The target is Stringent starvation protein A.

Target sequence: MTTRNRKPLMTLYSDVQCPFSHQARIVVQEKQIDCQLIELADGHWPEEVASANPYAQGPTLFDRDIVIFHSRIIMEYLDERFPHPSLMPNDPGARAQMRLMLHRLETDWFSLWPQLIGREKSPANKAKKTLREDLTVLAPLFEQNDFLMSDEFSLIDCYIAPLLWRLPQLGIKLPDSAKAVERYAQKIFNRDTFQASLSSAEKGMR

Starting binder sequence: DDDDDEEEAELARELIKALEDDPEDAEELLAFAQKKYEDGTFSKAVVLAVQFAVFQADDDDDGDDDDSRRRRRRRRRRRRRR

Modelled complex:
Amino acid sequence: MTTRNRKPLMTLYSDVQCPFSHQARIVVQEKQIDCQLIELADGHWPEEVASANPYAQGPTLFDRDIVIFHSRIIMEYLDERFPHPSLMPNDPGARAQMRLMLHRLETDWFSLWPQLIGREKSPANKAKKTLREDLTVLAPLFEQNDFLMSDEFSLIDCYIAPLLWRLPQLGIKLPDSAKAVERYAQKIFNRDTFQASLSSAEKGMR
Amino acid sequence: DDDDDEEEAELARELIKALEDDPEDAEELLAFAQKKYEDGTFSKAVVLAVQFAVFQADDDDDGDDDDSRRRRRRRRRRRRRR
């Protein structure tokens, strides 16, 4: 049980629809972190975020005087700051491989986010096709272990889960050959911590 | 286009199976997949699948047994997948 005396306050500024904000919220829940959550909509960010984060957007974490932005950096910071339960392996090589896989997912899938939610029909359809194809090809991996990278729930599960949650809203229907992805996703969604991470907007996506 | 997805998923399954059968071939298999990507035979997704499979094979807990527990769990999952 943490005390609430004069220790640094931790505050996470989080967009109610943003998958990157969702990633950070999942880690907060998995670590049971005593964190003030400020949920914002419509891209109107408080001046304290705008002055401290050059991109003036969520997720943005304040840990006393430290300002951290970019969801992957926030997630790793929280994993190091609150080491139990661990969401990363201990070995430096294994940690590097996890970061490499996170980087691949960021570069290959989450980089498509502007197109996926954009109003231009052709780029959006191309991005949906790419994501559907990739998930279908990777489907066998989703059943090799209890979780994506191993039998232990880890940072990469936190990272991918918001994308999987949003597939119906994005209009992406996986074929029967990708059924393993849906089973994996349902297992993650059934975690109490995942359910606790959902914003009101995200609850409406399903 | 769904047929292309299914063909690549089957290819990924074959490569993952090859890794499971001979885990010591992981470096060679990844190099093979990368060469096939460079010549246009494999998509990025196939290479990503191979890389993930290699990481799955190497990811062990400190202090625990090496690969035996993971192989046992994988075999039990496969038997239940009917």
């Amino acid at each position: 049980m943490t005390t609430r005396n004069r220790k640094p306050l931790m505050t996470l500024y989080s967009d109610v629809q943003c998958p990157f904000s969702h990633q950070a919220r999942i880690v907060v829940q998995e670590k049971q972190i005593d964190c003030q959550l400020i949920e914002l909509a419509d891209g109107h960010w408080p001046e304290e975020v705008a002055s401290a984060n050059p991109y003036a957007q969520g997720p943005t974490l304040f840990d006393r005087d430290i300002v951290i932005f970019h969801s992957r950096i926030i997630m790793e910071y929280l994993d190091e700051r609150f080491p139990h339960p661990s969401l990363m392996p201990n070995d430096p090589g294994a940690r590097a491989q996890m970061r490499l896989m996170l980087h691949r997912l960021e570069t290959d899938w989450f980089s498509l986010w502007p197109q996926l939610i954009g109003r231009e029909k052709s780029p959006a359809n191309k991005a949906k096709k790419t994501l559907r194809e990739d998930l279908t090809v990777l489907a066998p991996l989703f059943e090799q272990n209890d979780f994506l990278m191993s039998d232990e729930f880890s940072l990469i599960d936190c990272y991918i889960a918001p994308l999987l949650w949003r597939l119906p809203q994005l209009g992406i229907k996986l074929p029967d050959s990708a059924k393993a992805v849906e089973r994996y996703a349902q297992k993650i969604f059934n975690r109490d911590t995942f359910q606790a991470s959902l914003s009101s907007a995200e609850k409406g996506m399903r | 286009d769904d047929d292309d997805d299914e063909e690549e998923a089957e290819l990924a399954r074959e490569l993952i199976k090859a890794l499971e059968d001979d885990p010591e071939d992981a470096e060679e298999l990844l190099a093979f997949a990368q060469k096939k990507y460079e010549d246009g035979t494999f998509s990025k997704a196939v290479v990503l699948a191979v890389q993930f499979a290699v990481f799955q094979a190497d990811d062990d807990d400190d202090g625990d047994d090496d690969d035996s527990r993971r192989r046992r769990r994988r075999r039990r999952r496969r038997r239940r997948r009917r």

All structures and effects on binding described here are a model's predictions, plausible estimates rather than measurements.

## Mutant 1: Asp58

The binder with asparagine in place of Asp58 is expected to bind about as strongly as the starting design, which remains the template. Either loop side chain only grazes the target's Gln97, so the charge seems to matter little.

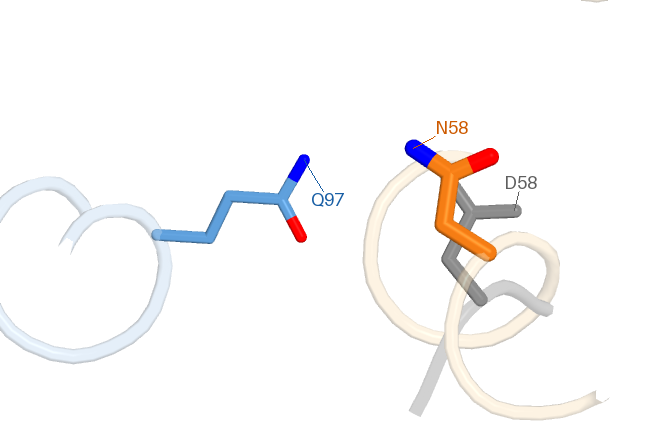
Asparagine (orange) in place of the binder's Asp58 (gray), with the target's Gln97 in blue. These views use one predicted model apiece and draw its polar contacts as dashes; a bond that most other predictions lack is treated as absent in the text.

## Mutant 2: Glu6 and Asp59

By the model's reckoning, lysine in place of Glu6 with asparagine in place of Asp59 binds about as well as the template. Position 6 loses its hydrogen bond to target Ser177, while position 59 stays peripheral. A new salt bridge from binder Arg13 to target Glu143 may compensate. Neither mutation is kept.

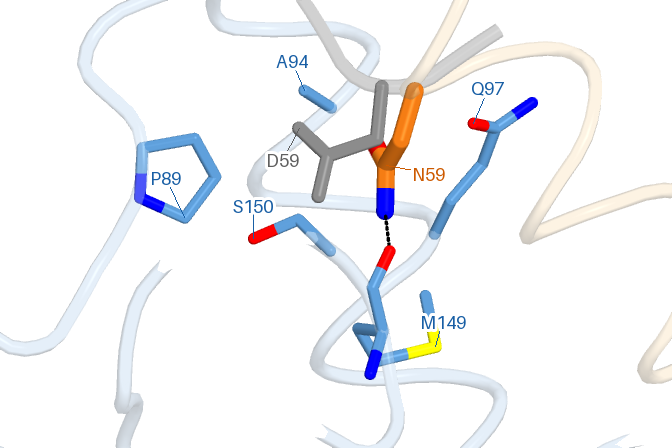
Asparagine in place of Asp59, with target Ala94, Met149 and Ser150.

## Mutant 3: Val46 and Ala49

Alanine in place of Val46 with isoleucine in place of Ala49 is predicted to reduce affinity, and both are dropped. In the template, Val46 brushes target Val137 and Ala49 rests against target Leu138. Isoleucine may crowd that spot, but the mutant cannot be placed reliably and either mutation could be responsible.

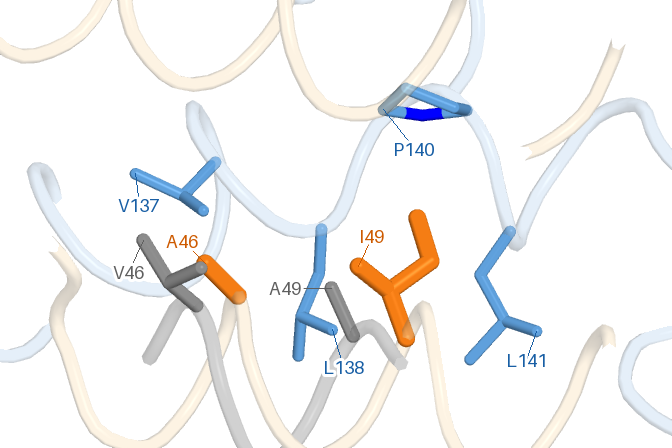
Isoleucine in place of Ala49 and alanine in place of Val46, with target Val137, Leu138 and Leu141.

## Mutant 4: Asp5 and Ala49

Introduced together, tryptophan in place of Asp5 and asparagine in place of Ala49 compromise modelled affinity, so the template stands. Its Asp5 forms a salt bridge with target Arg132, which tryptophan cannot make, and asparagine would bring a polar group against target Leu138. With the binding geometry uncertain, neither explanation is established.

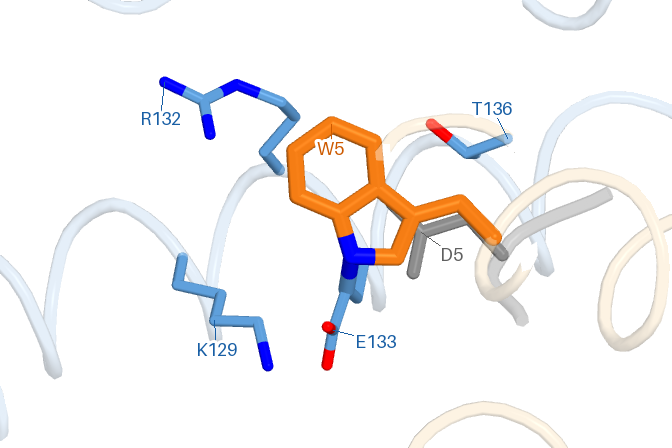
Tryptophan in place of Asp5, with target Arg132, Glu133 and Thr136.

## Mutant 5: Arg74

The expected consequence of valine in place of Arg74 is preserved binding. Neither side chain makes lasting contact with the target from the binder's fourth helix, and the mutation is not kept.

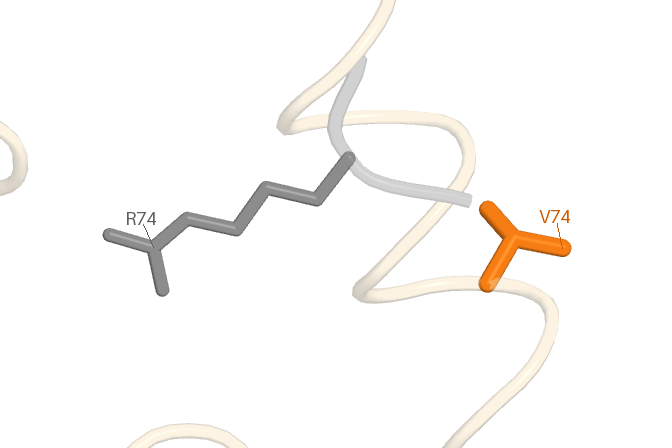
Valine in place of Arg74, with the old binder overlaid on the new pose and no target residue nearby.

## Mutant 6: Leu48

For engagement of the target, glutamate in place of Leu48 is a predicted loss, and leucine stays. From the binder's third helix, it lies against target Met101, Arg104 and Leu138. The mutant has no dependable pose, but burying a charge there probably costs more than the nearby arginine can repay.

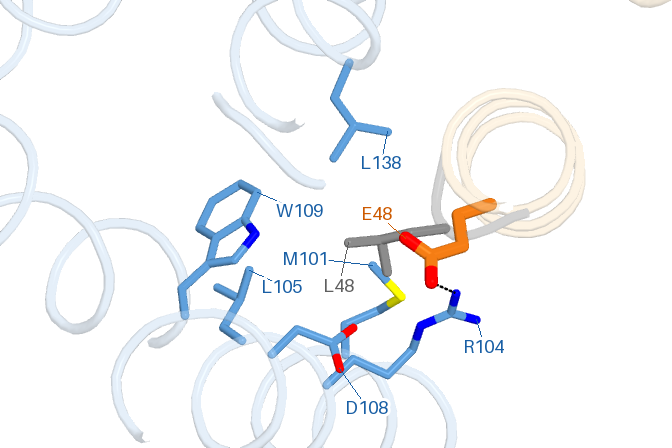
Glutamate in place of Leu48, with target Met101, Arg104, Trp109 and Leu138.

## Mutant 7: Leu11 and Gln51

The mutant with isoleucine in place of Leu11 and glutamate in place of Gln51 is predicted to bind more strongly, and becomes the template. Gln51 touches target Met101 and hydrogen-bonds to target Arg104, whereas glutamate forms a salt bridge with that arginine. Binder Glu6 meanwhile loses its hydrogen bond to target Ser177. Position 11 stays off the interface, making the charge pair the likelier cause, though it is not tested alone.

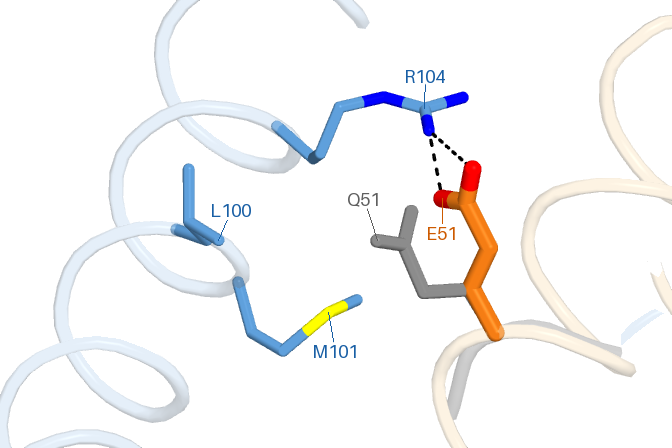
Glutamate in place of Gln51, with target Leu100, Met101 and Arg104.

## Mutant 8: Ala49

By the model's reckoning, methionine in place of Ala49 makes a weaker binder, and alanine is retained. Its fit against target Leu138 gives way to an uncertain pose. Methionine is nonpolar too, so size is the likely problem, consistent with the isoleucine and asparagine mutants.

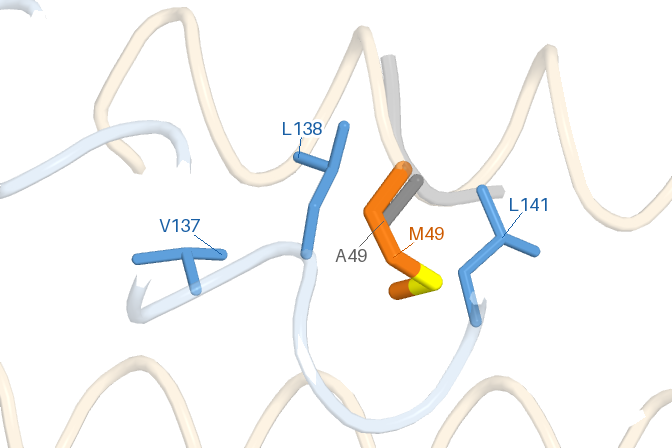
Methionine in place of Ala49, with target Val137, Leu138 and Leu141.

## Mutant 9: Asp5 and Leu48

Glutamate in place of Asp5 with asparagine in place of Leu48 is predicted to reduce affinity, and neither is kept. The model cannot settle on a placement. Position 5 stays acidic, so suspicion falls on losing leucine's packing against target Arg104 and Leu138, as in the earlier polar replacement.

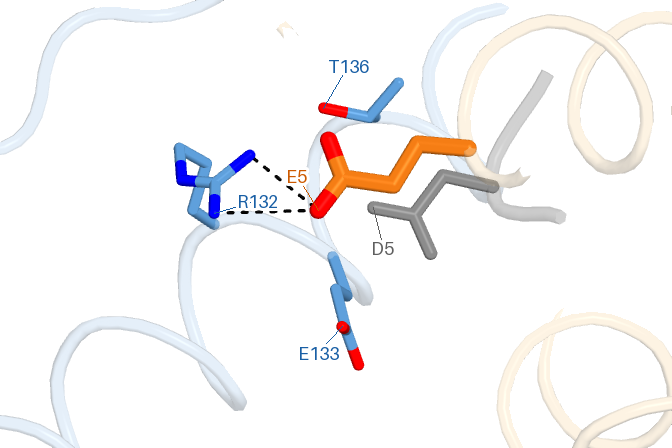
Glutamate in place of Asp5, with target Arg132, Glu133 and Thr136.

## Mutant 10: Ile16 and Phe55

Introduced together, tyrosine in place of Ile16 and aspartate in place of Phe55 severely compromise computed affinity, and are discarded. Ile16 normally meets target Leu141 and Gln144, while Phe55 covers target Gln97, Leu100, Met101 and Met149. Aspartate suits that largely nonpolar patch poorly, and tyrosine may be too bulky, but no reliable pose emerges to support either idea.

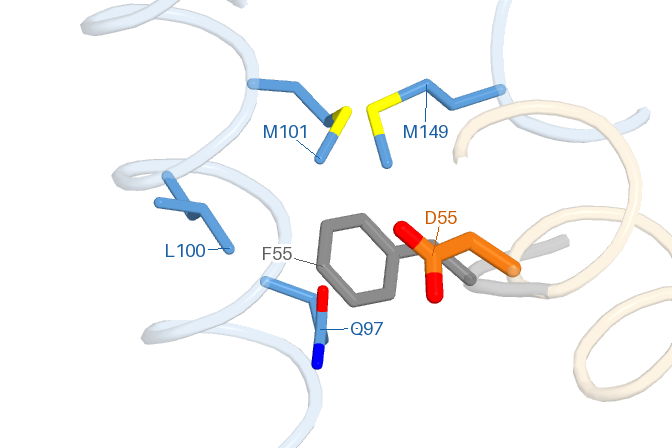
Aspartate in place of Phe55, with target Gln97, Leu100, Met101 and Met149.

## Mutant 11: Ile16 and Arg79

The expected consequence of leucine in place of Ile16 and phenylalanine in place of Arg79 is preserved binding, leaving the template unchanged. Leucine keeps target Leu141 and trades target Gln144 for Pro140, apparently an even exchange between side chains of equal size. Position 79 has no stable partner on the target.

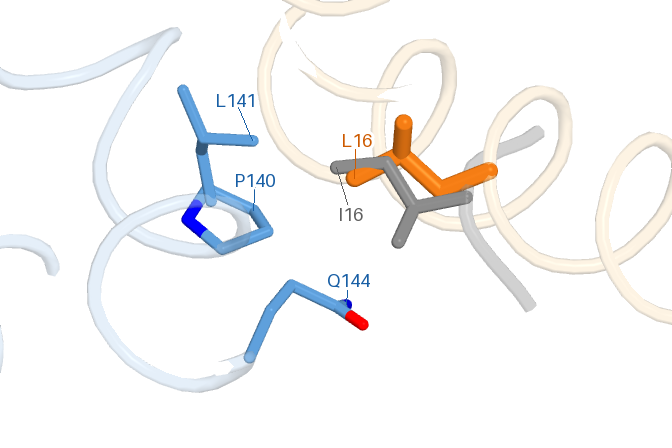
Leucine in place of Ile16, with target Pro140, Leu141 and Gln144.

## Mutant 12: Glu8 and Phe55

For engagement of the target, proline in place of Glu8 with isoleucine in place of Phe55 brings little predicted change, and neither is adopted. Proline only skims target Val137, where glutamate packs. Isoleucine loses target Leu100 but holds the rest of that patch, suggesting that an aromatic ring is dispensable. New contacts, including a salt bridge from binder Asp4 to target Lys129, may mask a cost.

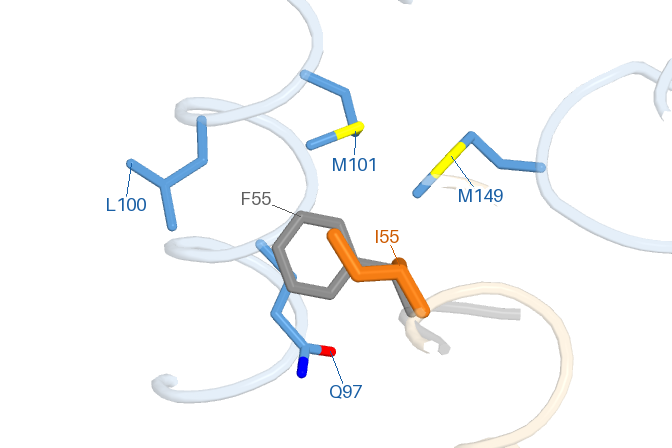
Isoleucine in place of Phe55, with target Gln97, Leu100, Met101 and Met149.

## Mutant 13: Glu20

The mutant with tyrosine in place of Glu20 is expected to bind more strongly, and is the new template. Glutamate scarcely reaches target Gln144 from the first helix, whereas tyrosine lies against it. Binder Gln56 also gains contact with Gln144 and a hydrogen bond to the backbone of target Leu141, so the broad ring may tighten this whole edge.

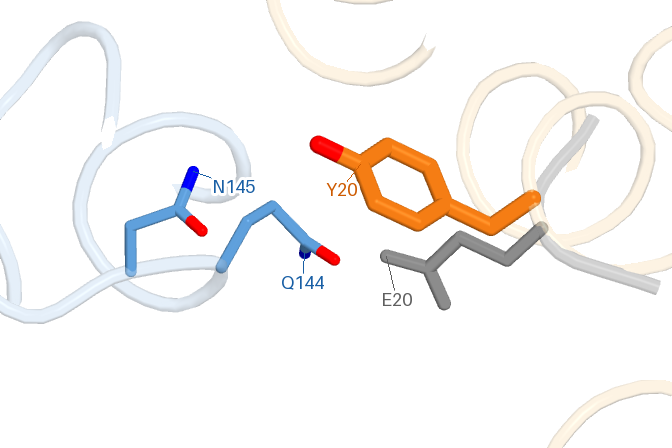
Tyrosine in place of Glu20, with target Gln144 and Asn145.

## Mutant 14: Glu8 and Ala9

By the model's reckoning, glutamine in place of Glu8 with lysine in place of Ala9 makes a far stronger binder, and both carry forward. Position 8 stays on target Val137. Where alanine touches target Thr136, lysine stretches along Val137, Pro140 and Ser177, and binder Leu48 also picks up target Trp109. Wider packing and less negative charge near an acidic target helix may both help, though the mutations' shares are unknown.

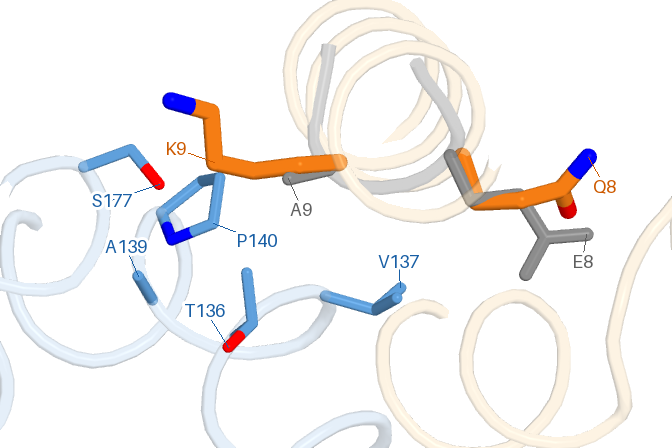
Lysine in place of Ala9 and glutamine in place of Glu8, with target Thr136, Val137, Pro140 and Ser177.

## Mutant 15: Ile16

Valine in place of Ile16 is predicted to reduce affinity sharply, so isoleucine stays. Valine keeps target Leu141 and Gln144 but misses Pro140, which isoleucine reaches in this template. Since leucine is tolerated, reach seems important, although so small a contact change hardly explains so large a drop.

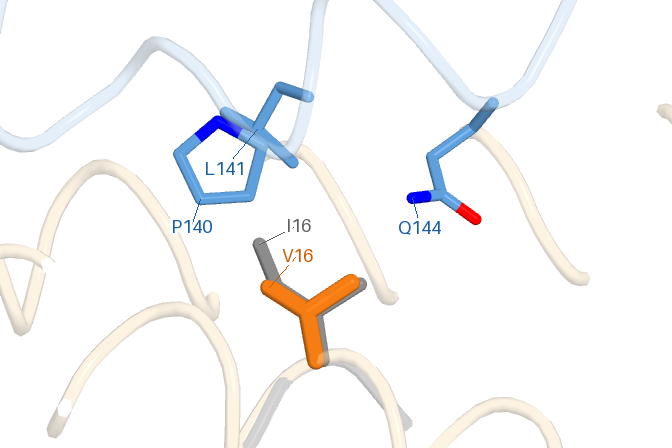
Valine in place of Ile16, with target Pro140, Leu141 and Gln144.

## Mutant 16: Asp4 and Ile16

Introduced together, glutamate in place of Asp4 and valine in place of Ile16 give a much lower modelled affinity, and are dropped. Valine now holds only target Leu141, and binder Lys9 trades target Pro140 for Thr136. Position 4 makes no persistent contact either way, which again points to the shorter valine.

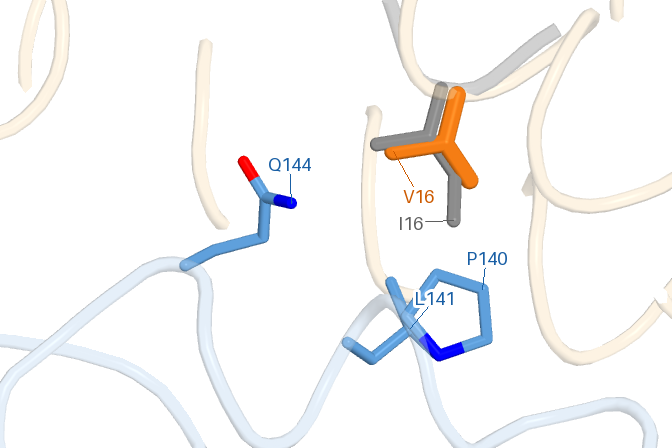
Valine in place of Ile16 in the double mutant, with target Pro140, Leu141 and Gln144.

## Mutant 17: Asp5

The predicted consequence of valine in place of Asp5 is strengthened binding, and it joins the template. Aspartate, by now without its salt bridge, sits near the like charge of target Glu133. Valine packs against Glu133 and target Thr136, presumably relieving the repulsion, and binder Phe52 gains target Leu148. The earlier tryptophan and glutamate here come paired with other mutations, so they offer no clean comparison.

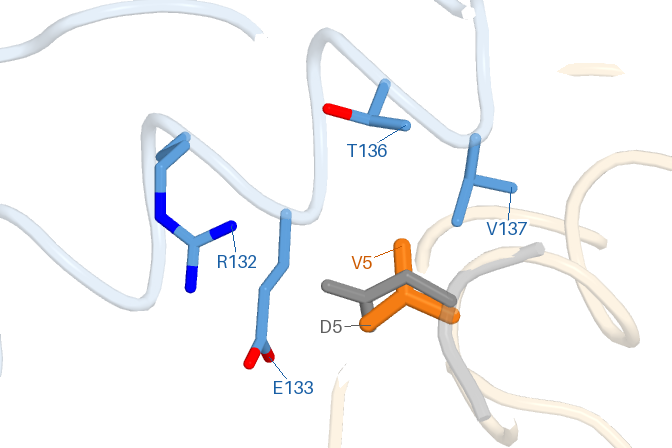
Valine in place of Asp5, with target Arg132, Glu133 and Thr136.

## Mutant 18: Arg77

For engagement of the target, isoleucine in place of Arg77 brings no appreciable predicted change, and is not kept. Like the other fourth-helix positions tried, this one stays clear of the interface.

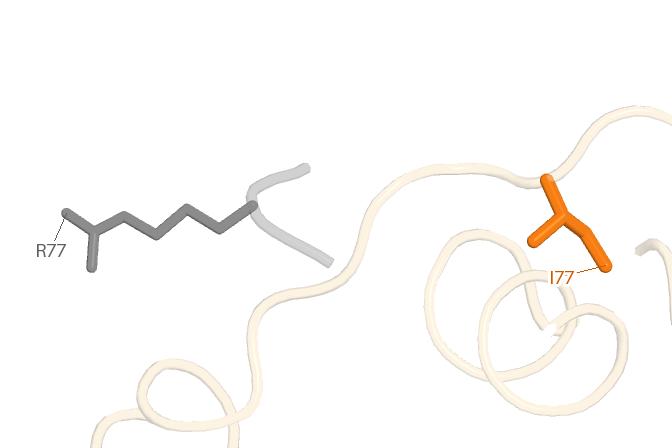
Isoleucine in place of Arg77, with the old binder overlaid on the new pose and no target residue nearby.

## What the predictions favor

The best design is mutant 17, predicted to bind far more strongly than the start, with a confidently modelled interface. It carries the new residues Val5, Gln8, Lys9, Ile11, Tyr20 and Glu51.

Final binder sequence: DDDDVEEQKEIARELIKALYDDPEDAEELLAFAQKKYEDGTFSKAVVLAVEFAVFQADDDDDGDDDDSRRRRRRRRRRRRRR

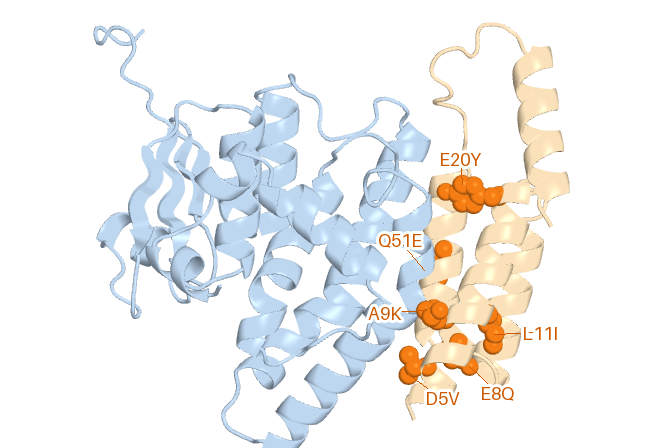
The final complex, with the target pale blue, the binder pale orange and side chains that differ from the start as orange spheres.

The predictions favor a nonpolar core on the binder's third helix: leucine at 48 and a small alanine at 49 against target Leu138, and a sizeable hydrophobic residue at 55 over target Met101 and Met149. Binder Phe52, never mutated, sits centrally among target Met101, Leu105, Leu141, Leu148, Met149 and Ile156. Complementary charges line the rim, with binder Glu51 on target Arg104 and the untested Asp2, Arg13 and Lys44 on target Arg132, Glu143 and Asp108, respectively.

On the binder's first helix, they favor isoleucine or leucine at 16 against target Pro140 and Leu141, tyrosine at 20 against target Gln144, uncharged valine at 5, and the Gln8 and Lys9 pair over target Val137. They argue against enlarging position 49, shortening 16, putting polar residues at 48 or probably a charge at 55, and leaving an acid beside target Glu133. Mutations in the loop at 58 and 59 or in the fourth helix show no predicted benefit.